The starting design was an 85-residue helical minibinder, modelled with three of its helices lying against strands of its target, profilin from Parachela.

Target sequence: MSWQDYVNNNLLGTGTCTGAAIAGHDGNIWAEGGDIAGRVTQAELTKISNAFNDPSGFQADGVRIGGDRYIYLTSDGTVMRIKKGAGGAIIVKTGQAIILATYNDTIQPGQCSVVVEKLGDYLKSVGY

Starting binder: SELLLESEEEILKMNFNELVQYMRRIMDRDIIRLLSLDAYDEVFNRFKREGKLEDEDPDDEEFAREYLRALKRAVIEYVEEERRR

A model of the two together, with the target as the first chain:
């Protein structure tokens, strides 16, 4: 299964994510889709990856995805949660990857979170 | 653990990073998610009622400070309940 297949099938295809991307810890995008494709940048993803170790800058400045500003809520070292209005995003960091998924106001944050975390757990289990 | 539960005064002194790290020590992931989302929704809905949202995007420092205040209140309530158990 390709990285684009994970984005298309395991994230977007679930109906709980409106945009998605999978990248390395260096922010290099392996696959992307939905409402953030072509908009999210390596610089944004690198900043997010680094913030799992030190999120202090995100409280004041927010988190940028495709130039859109999100409010930083929490992270637990592997799952980061951010909000924009009734929508938001879930980011999971694995051994080698970052999984980012966005959701809109028709989707409950927990529904998106379950899907992203499940993919993250799977990738960790197979060495990513 | 229960032995690491902080007082209300200590929680109120925490900055955001300290509060998030504290939550990670005393709560599992599902509780952190619930409390964070509830705190966000409380402040977001209040700002909406007060006409403080621009394009439904609460992107200023006032919102961030109010979110931190609401989150601290939720954590204090959680700790109080844990002490009673």

The binder's F16, Y40 and Y67 gathered around profilin's L73, while its F63 rested on the target's I71 and its F44 on the loop residue G85. The binder's R29 and R33 both formed salt bridges with profilin's E117.

All structures and binding outcomes here were computed, and none was measured. Each variant was built on and compared with the reference, the best design up to that point, and its edits carried forward only if it became the new reference.

## R29→K and D57→S

In helix 3, the binder's R29 lay against profilin's V79 and paired with E117, while the binder's D57, in helix 4, had no stable contact. R29→K with D57→S brought essentially no predicted change in binding. The lysine only grazed the target's D76 and E117, the serine stayed free, and R33 also lost its salt bridge. This suggests that the bridges to E117 contributed little.

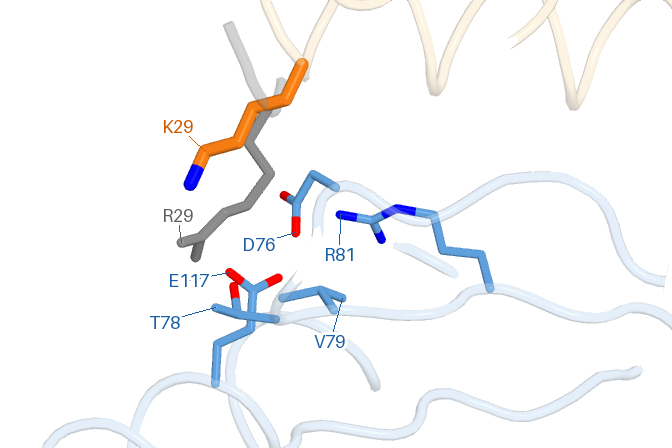
R29→K near profilin's D76, V79 and E117, with the old side chain in gray, the new one in orange and target residues in blue. In every panel, a dashed line is a polar contact in that particular model; some don't hold up in repeat predictions, and the text doesn't count them.

## D57→I

D57→I swapped the same unengaged aspartate for a branched hydrophobic residue. Predicted binding was preserved in this mutant. The isoleucine found no partner either, and the binder's R33 again let go of profilin's E117 at no evident cost.

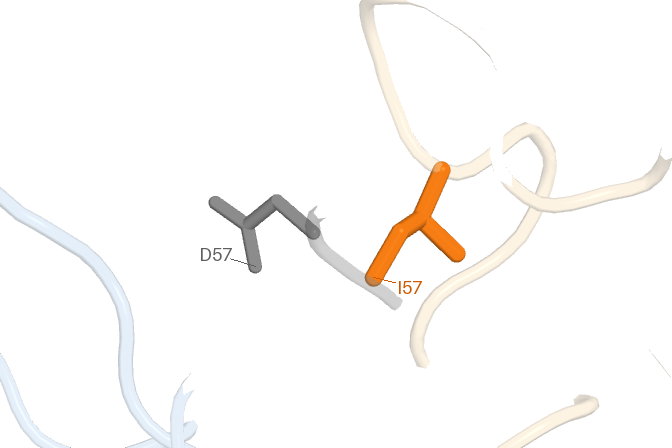
D57→I, with the old binder laid onto the new pose and no target residue close enough to draw.

## Y40→D and A64→Q

The binder's Y40, in helix 3, pressed against profilin's L73 and K83 and hydrogen-bonded to the backbone of G85; its A64 had no lasting contact. Together, Y40→D and A64→Q appeared detrimental to modelled binding. The variant could not be placed reliably on the target. Trading a well-packed ring for a short, charged side chain is a plausible cause, though the glutamine may share the blame.

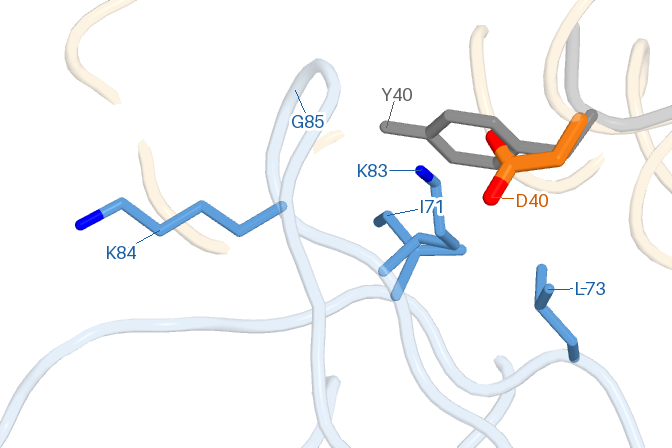
Y40→D laid onto the earlier design's pose, beside profilin's I71, L73, K83, K84 and G85.

## R33→H

R33→H replaced a helix 3 arginine that bridged to profilin's E117 but also leaned on R81, another positive charge. Predicted binding remained comparable. The histidine still touched R81, and the pose shifted so that the binder's R24 hydrogen-bonded to the target's S75. Those bonds and reduced repulsion may have offset the lost bridge.

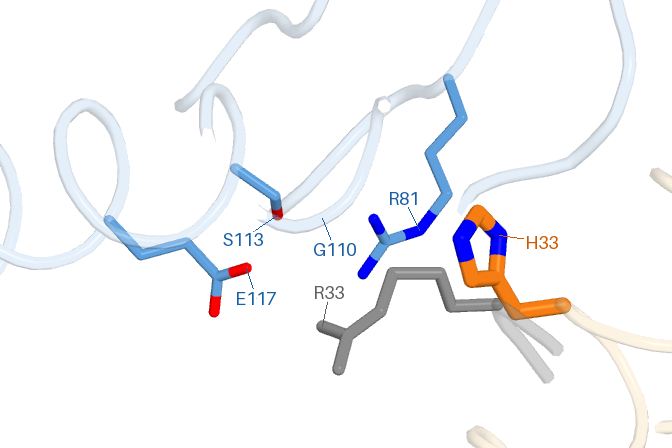
R33→H with profilin's R81, G110, S113 and E117.

## F44→V

The binder's F44, in helix 3, lay on profilin's G85, and F44→V removed its ring. The computed result was a decrease in binding. No dependable pose emerged. Glycine leaves its backbone exposed, and a flat ring probably covers that surface better than a short, branched valine can.

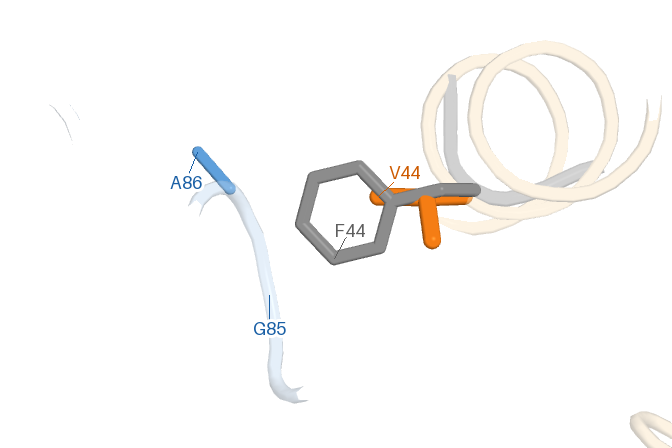
F44→V laid onto the earlier design's pose, next to profilin's G85 and A86.

## R29→Y and E61→D

R29→Y replaced the arginine touching profilin's V79 and E117, and E61→D shortened a helix 4 acid that had no steady partner. Predicted binding was enhanced, and this variant became the reference.

In a shifted pose, Y29 lay along the target's T74, S75 and D76 and hydrogen-bonded to R81. The binder's R24 reached the backbone of S75, its R33 lost the bridge to E117, and its new D61 stayed free. The new seating may have helped, but neither edit was tested alone.

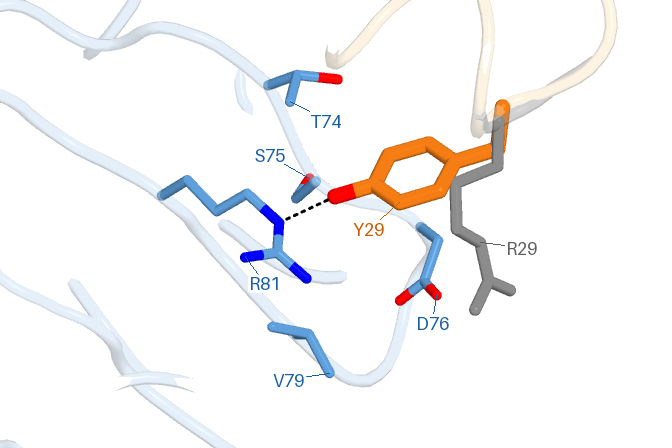
R29→Y near profilin's T74, S75, D76 and R81, with the old binder laid onto the new pose.

## F44→M

F44→M exchanged the ring on profilin's G85 for a long, flexible side chain. In the prediction, the edit appeared detrimental to binding. As with valine, the pose was uncertain, which suggests that this spot needed an aromatic shape and that hydrophobicity alone was insufficient.

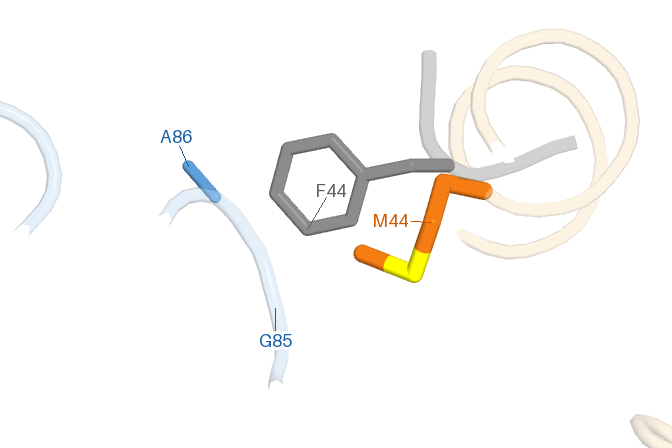
F44→M beside profilin's G85 and A86.

## F44→Y and A64→I

F44→Y added a hydroxyl to the ring on profilin's G85, while A64→I enlarged a helix 4 residue that made no stable contact. Modelled binding improved, and both edits entered the reference. Y44 covered the target's A86 as well as G85, and I64 reached its I71. Both extended the packing, so either or both could account for the gain.

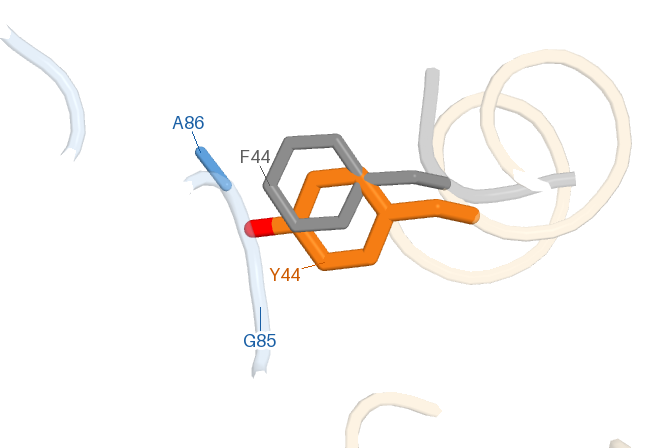
F44→Y beside profilin's G85 and A86.

## L71→F

The binder's L71, in helix 4, had no regular contact with the target. For L71→F, the predicted change in binding was an increase, making this the new reference. The phenylalanine did not engage profilin either, and the binder's R24 lost its hydrogen bond to the target's S75. The contacts do not explain the gain; better packing within the binder is one possibility.

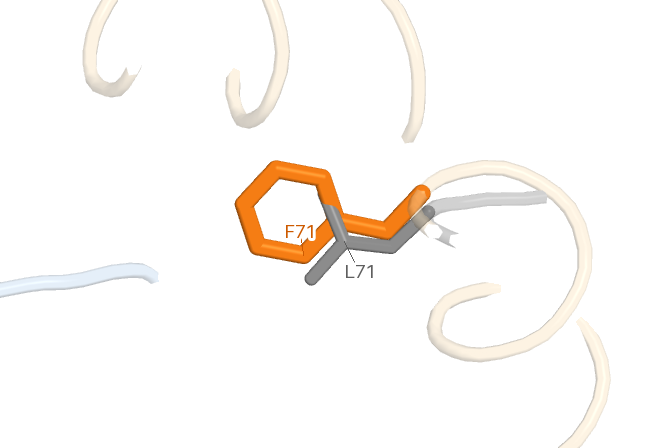
L71→F, with no target residue near enough to show.

## R24→L and D59→Y

The binder's R24, in helix 2, now only brushed profilin's S75 and D76, and its D59, in helix 4, was unengaged. With R24→L and D59→Y, computed binding was preserved, and the reference stood.

L24 had no steady contact, but Y59 nestled against the target's I71 and K84 and made backbone-mediated hydrogen bonds with R69 and G85. Other additions included a salt bridge from the binder's D57 to profilin's R64. The edits may have offset each other, or the extra contacts may have been worth little.

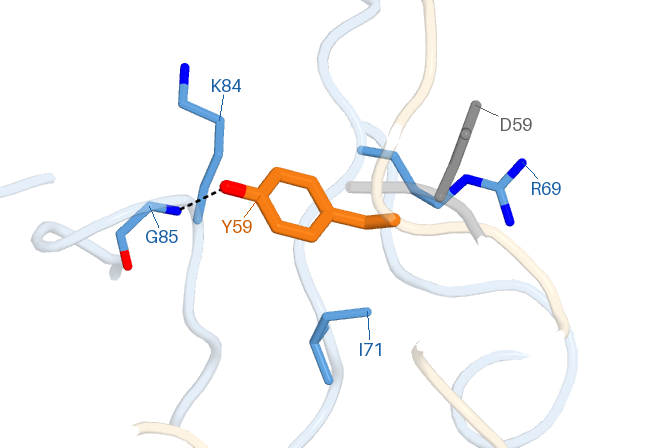
D59→Y among profilin's R69, I71, K84 and G85.

## P58→E

P58→E replaced a proline near the start of helix 4 that had no stable contact with profilin. The edit appeared beneficial to predicted binding and joined the reference.

E58 found no partner itself, but its neighbours did. The binder's D55 formed a salt bridge with the target's K84, while its D57 bridged to R64 and made a backbone hydrogen bond to R69. Removing the rigid proline may have let this acidic stretch settle against a basic patch, perhaps helped by the added negative charge.

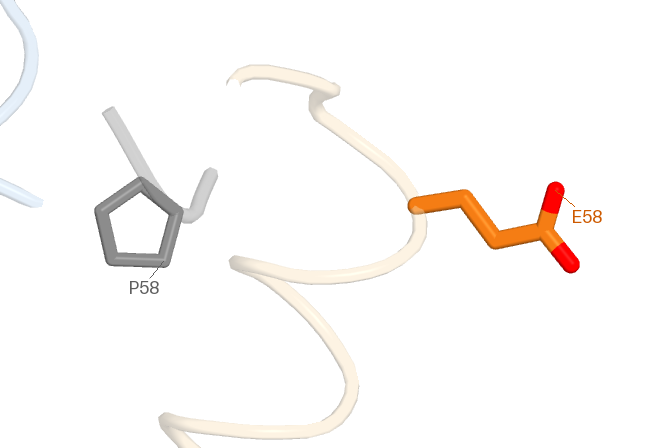
P58→E, with the old binder laid onto the new pose and no target residue within drawing range.

## Y29→N

Y29→N put a small polar residue in place of the ring lying along profilin's T74, S75 and D76. Modelled binding remained comparable, and the tyrosine stayed. The asparagine merely skimmed D76, so the ring's packing seemed dispensable by this stage. That is a reason for caution about crediting it with the earlier gain.

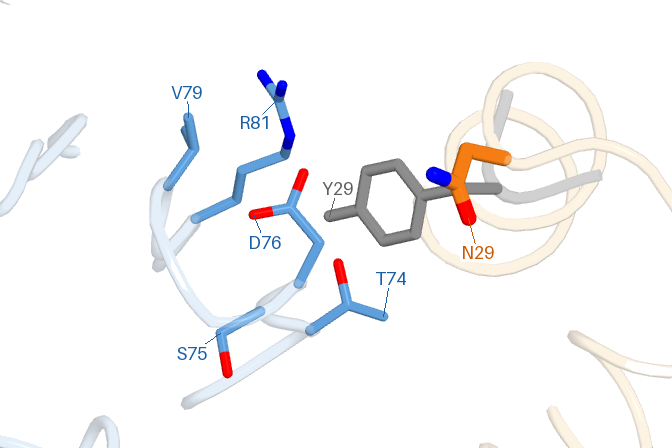
Y29→N with profilin's T74, S75, D76, V79 and R81.

## R24→Y

The binder's R24 made only glancing contact with profilin's D76. For R24→Y, the prediction showed no real change in binding. The tyrosine hydrogen-bonded to the backbone of the target's S75, but that bond apparently added little, perhaps because water can satisfy the same groups.

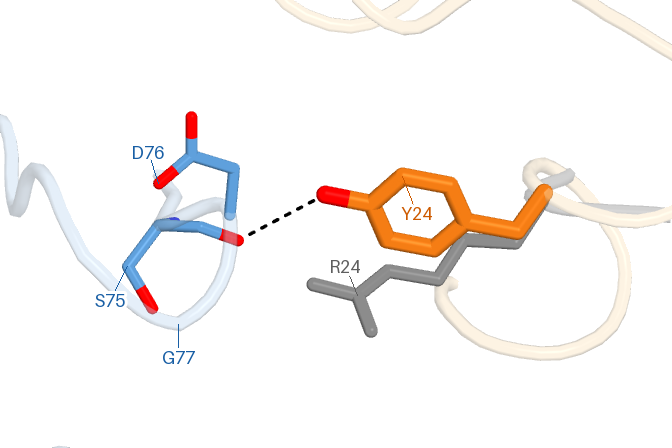
R24→Y near profilin's S75, D76 and G77.

## Y67→F

In helix 4, the binder's Y67 rested on profilin's L73 and hydrogen-bonded to its backbone. Y67→F removed just the hydroxyl. The mutant showed enhanced predicted binding and became the reference. F67 kept the packing on L73 without the bond. Burying a hydroxyl means stripping away its water, and this hydrogen bond may not have repaid that cost.

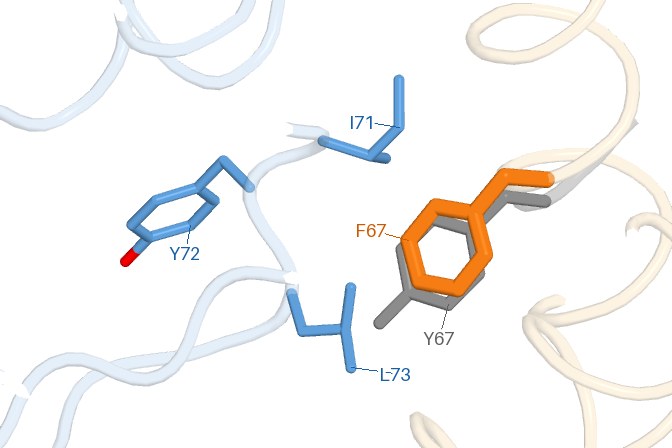
Y67→F beside profilin's I71, Y72 and L73.

## L68→R

L68→R placed a charge at a helix 4 position with no steady target contact. The edit appeared detrimental to computed binding. The arginine lay against profilin's Q59 and hydrogen-bonded to its backbone, but the binder's F16 lost its packing on the target's Y72. The new polar contact probably came at the expense of a more useful aromatic one.

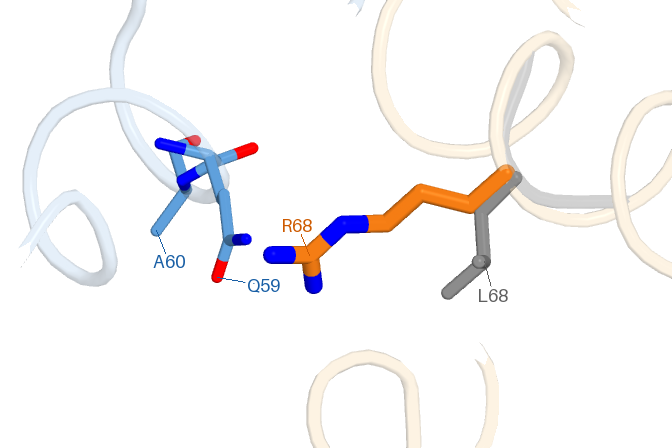
L68→R next to profilin's Q59 and A60.

## N17→D

The binder's N17, in helix 2, only grazed profilin's Q59. After N17→D, predicted binding remained comparable. The aspartate touched Q59 just as lightly, suggesting a peripheral position that could tolerate a negative charge.

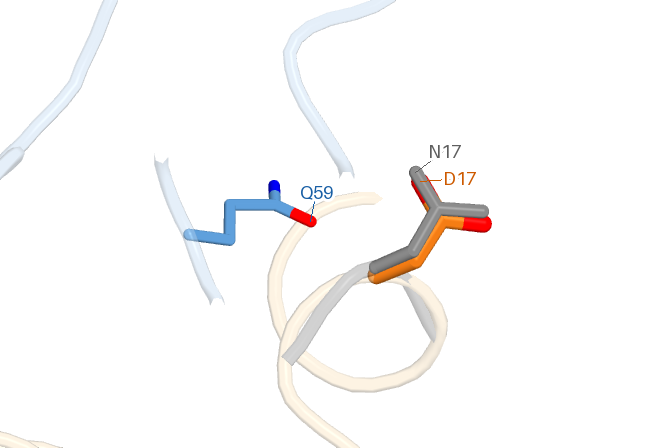
N17→D next to profilin's Q59.

## D57→G

By now the binder's D57 formed salt bridges with profilin's R64 and R69, and D57→G removed its side chain. The predicted effect was a decrease in binding. Both bridges vanished, along with the one from the binder's D55 to the target's K84.

Serine and isoleucine had been tolerated here when D57 had no partner, so the position probably mattered only once it was engaged. Glycine's flexibility may also have loosened the start of the helix.

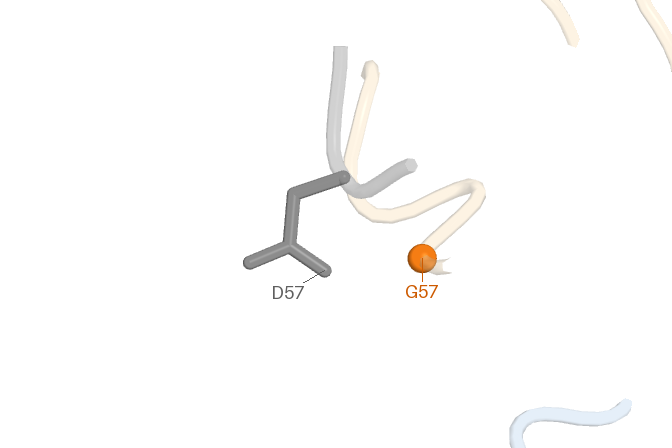
D57→G, with the old binder laid onto the new pose and no target residue close enough to show.

## M23→H

M23→H changed a helix 2 methionine that had no stable contact with profilin. Predicted binding was greatly diminished. The histidine made no steady contact either, and the only addition was the binder's F71 meeting the target's T74, so the contacts do not explain the drop. A polar ring may have disturbed the binder's own core.

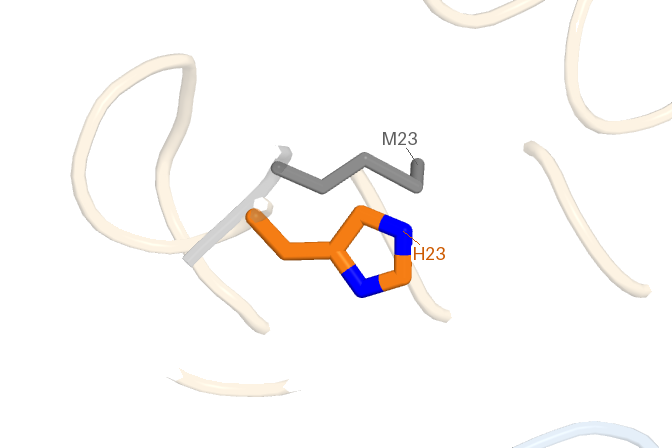
M23→H, with no target residue near enough to draw.

## The final design

The best design overall was the reference established by Y67→F. It carried R29→Y, F44→Y, P58→E, E61→D, A64→I, Y67→F and L71→F. Its predicted binding was far better than the starting design's, and its interface was modelled with confidence.

Final binder: SELLLESEEEILKMNFNELVQYMRRIMDYDIIRLLSLDAYDEVYNRFKREGKLEDEDEDDDEFIREFLRAFKRAVIEYVEEERRR

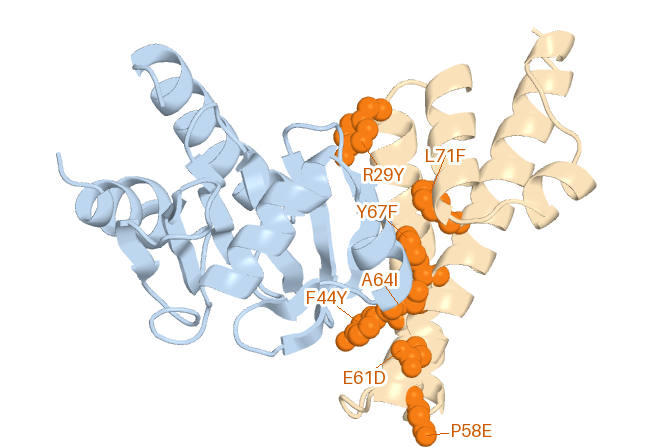
The final complex, with profilin in pale blue, the binder in pale orange and side chains that differ from the start as orange spheres.

## What this profilin wants from a binder

The predictions favored hydrophobic cover for the target strand running through I71, Y72 and L73, supplied mainly by the binder's F16, L37, Y40, F63, I64 and F67. At position 67, a plain phenyl ring was preferred to a hydrogen-bonding tyrosine. Over profilin's G85, they favored an aromatic residue at binder position 44, where valine and methionine both fared worse.

They also favored acidic residues facing the target's basic patch. In the final model, the binder's D55 paired with K84, its D57 with R64 and R69, and its D61 with R69, while glutamate did better than proline at nearby position 58. Binder positions 17, 24, 29 and 33 were more forgiving, and salt bridges to profilin's E117 seemed optional.

Residues without steady target contacts mattered too, with the models preferring phenylalanine at binder position 71, leucine at 68 and methionine at 23. They argued against glycine at 57, arginine at 68, probably aspartate at 40, and above all histidine at 23.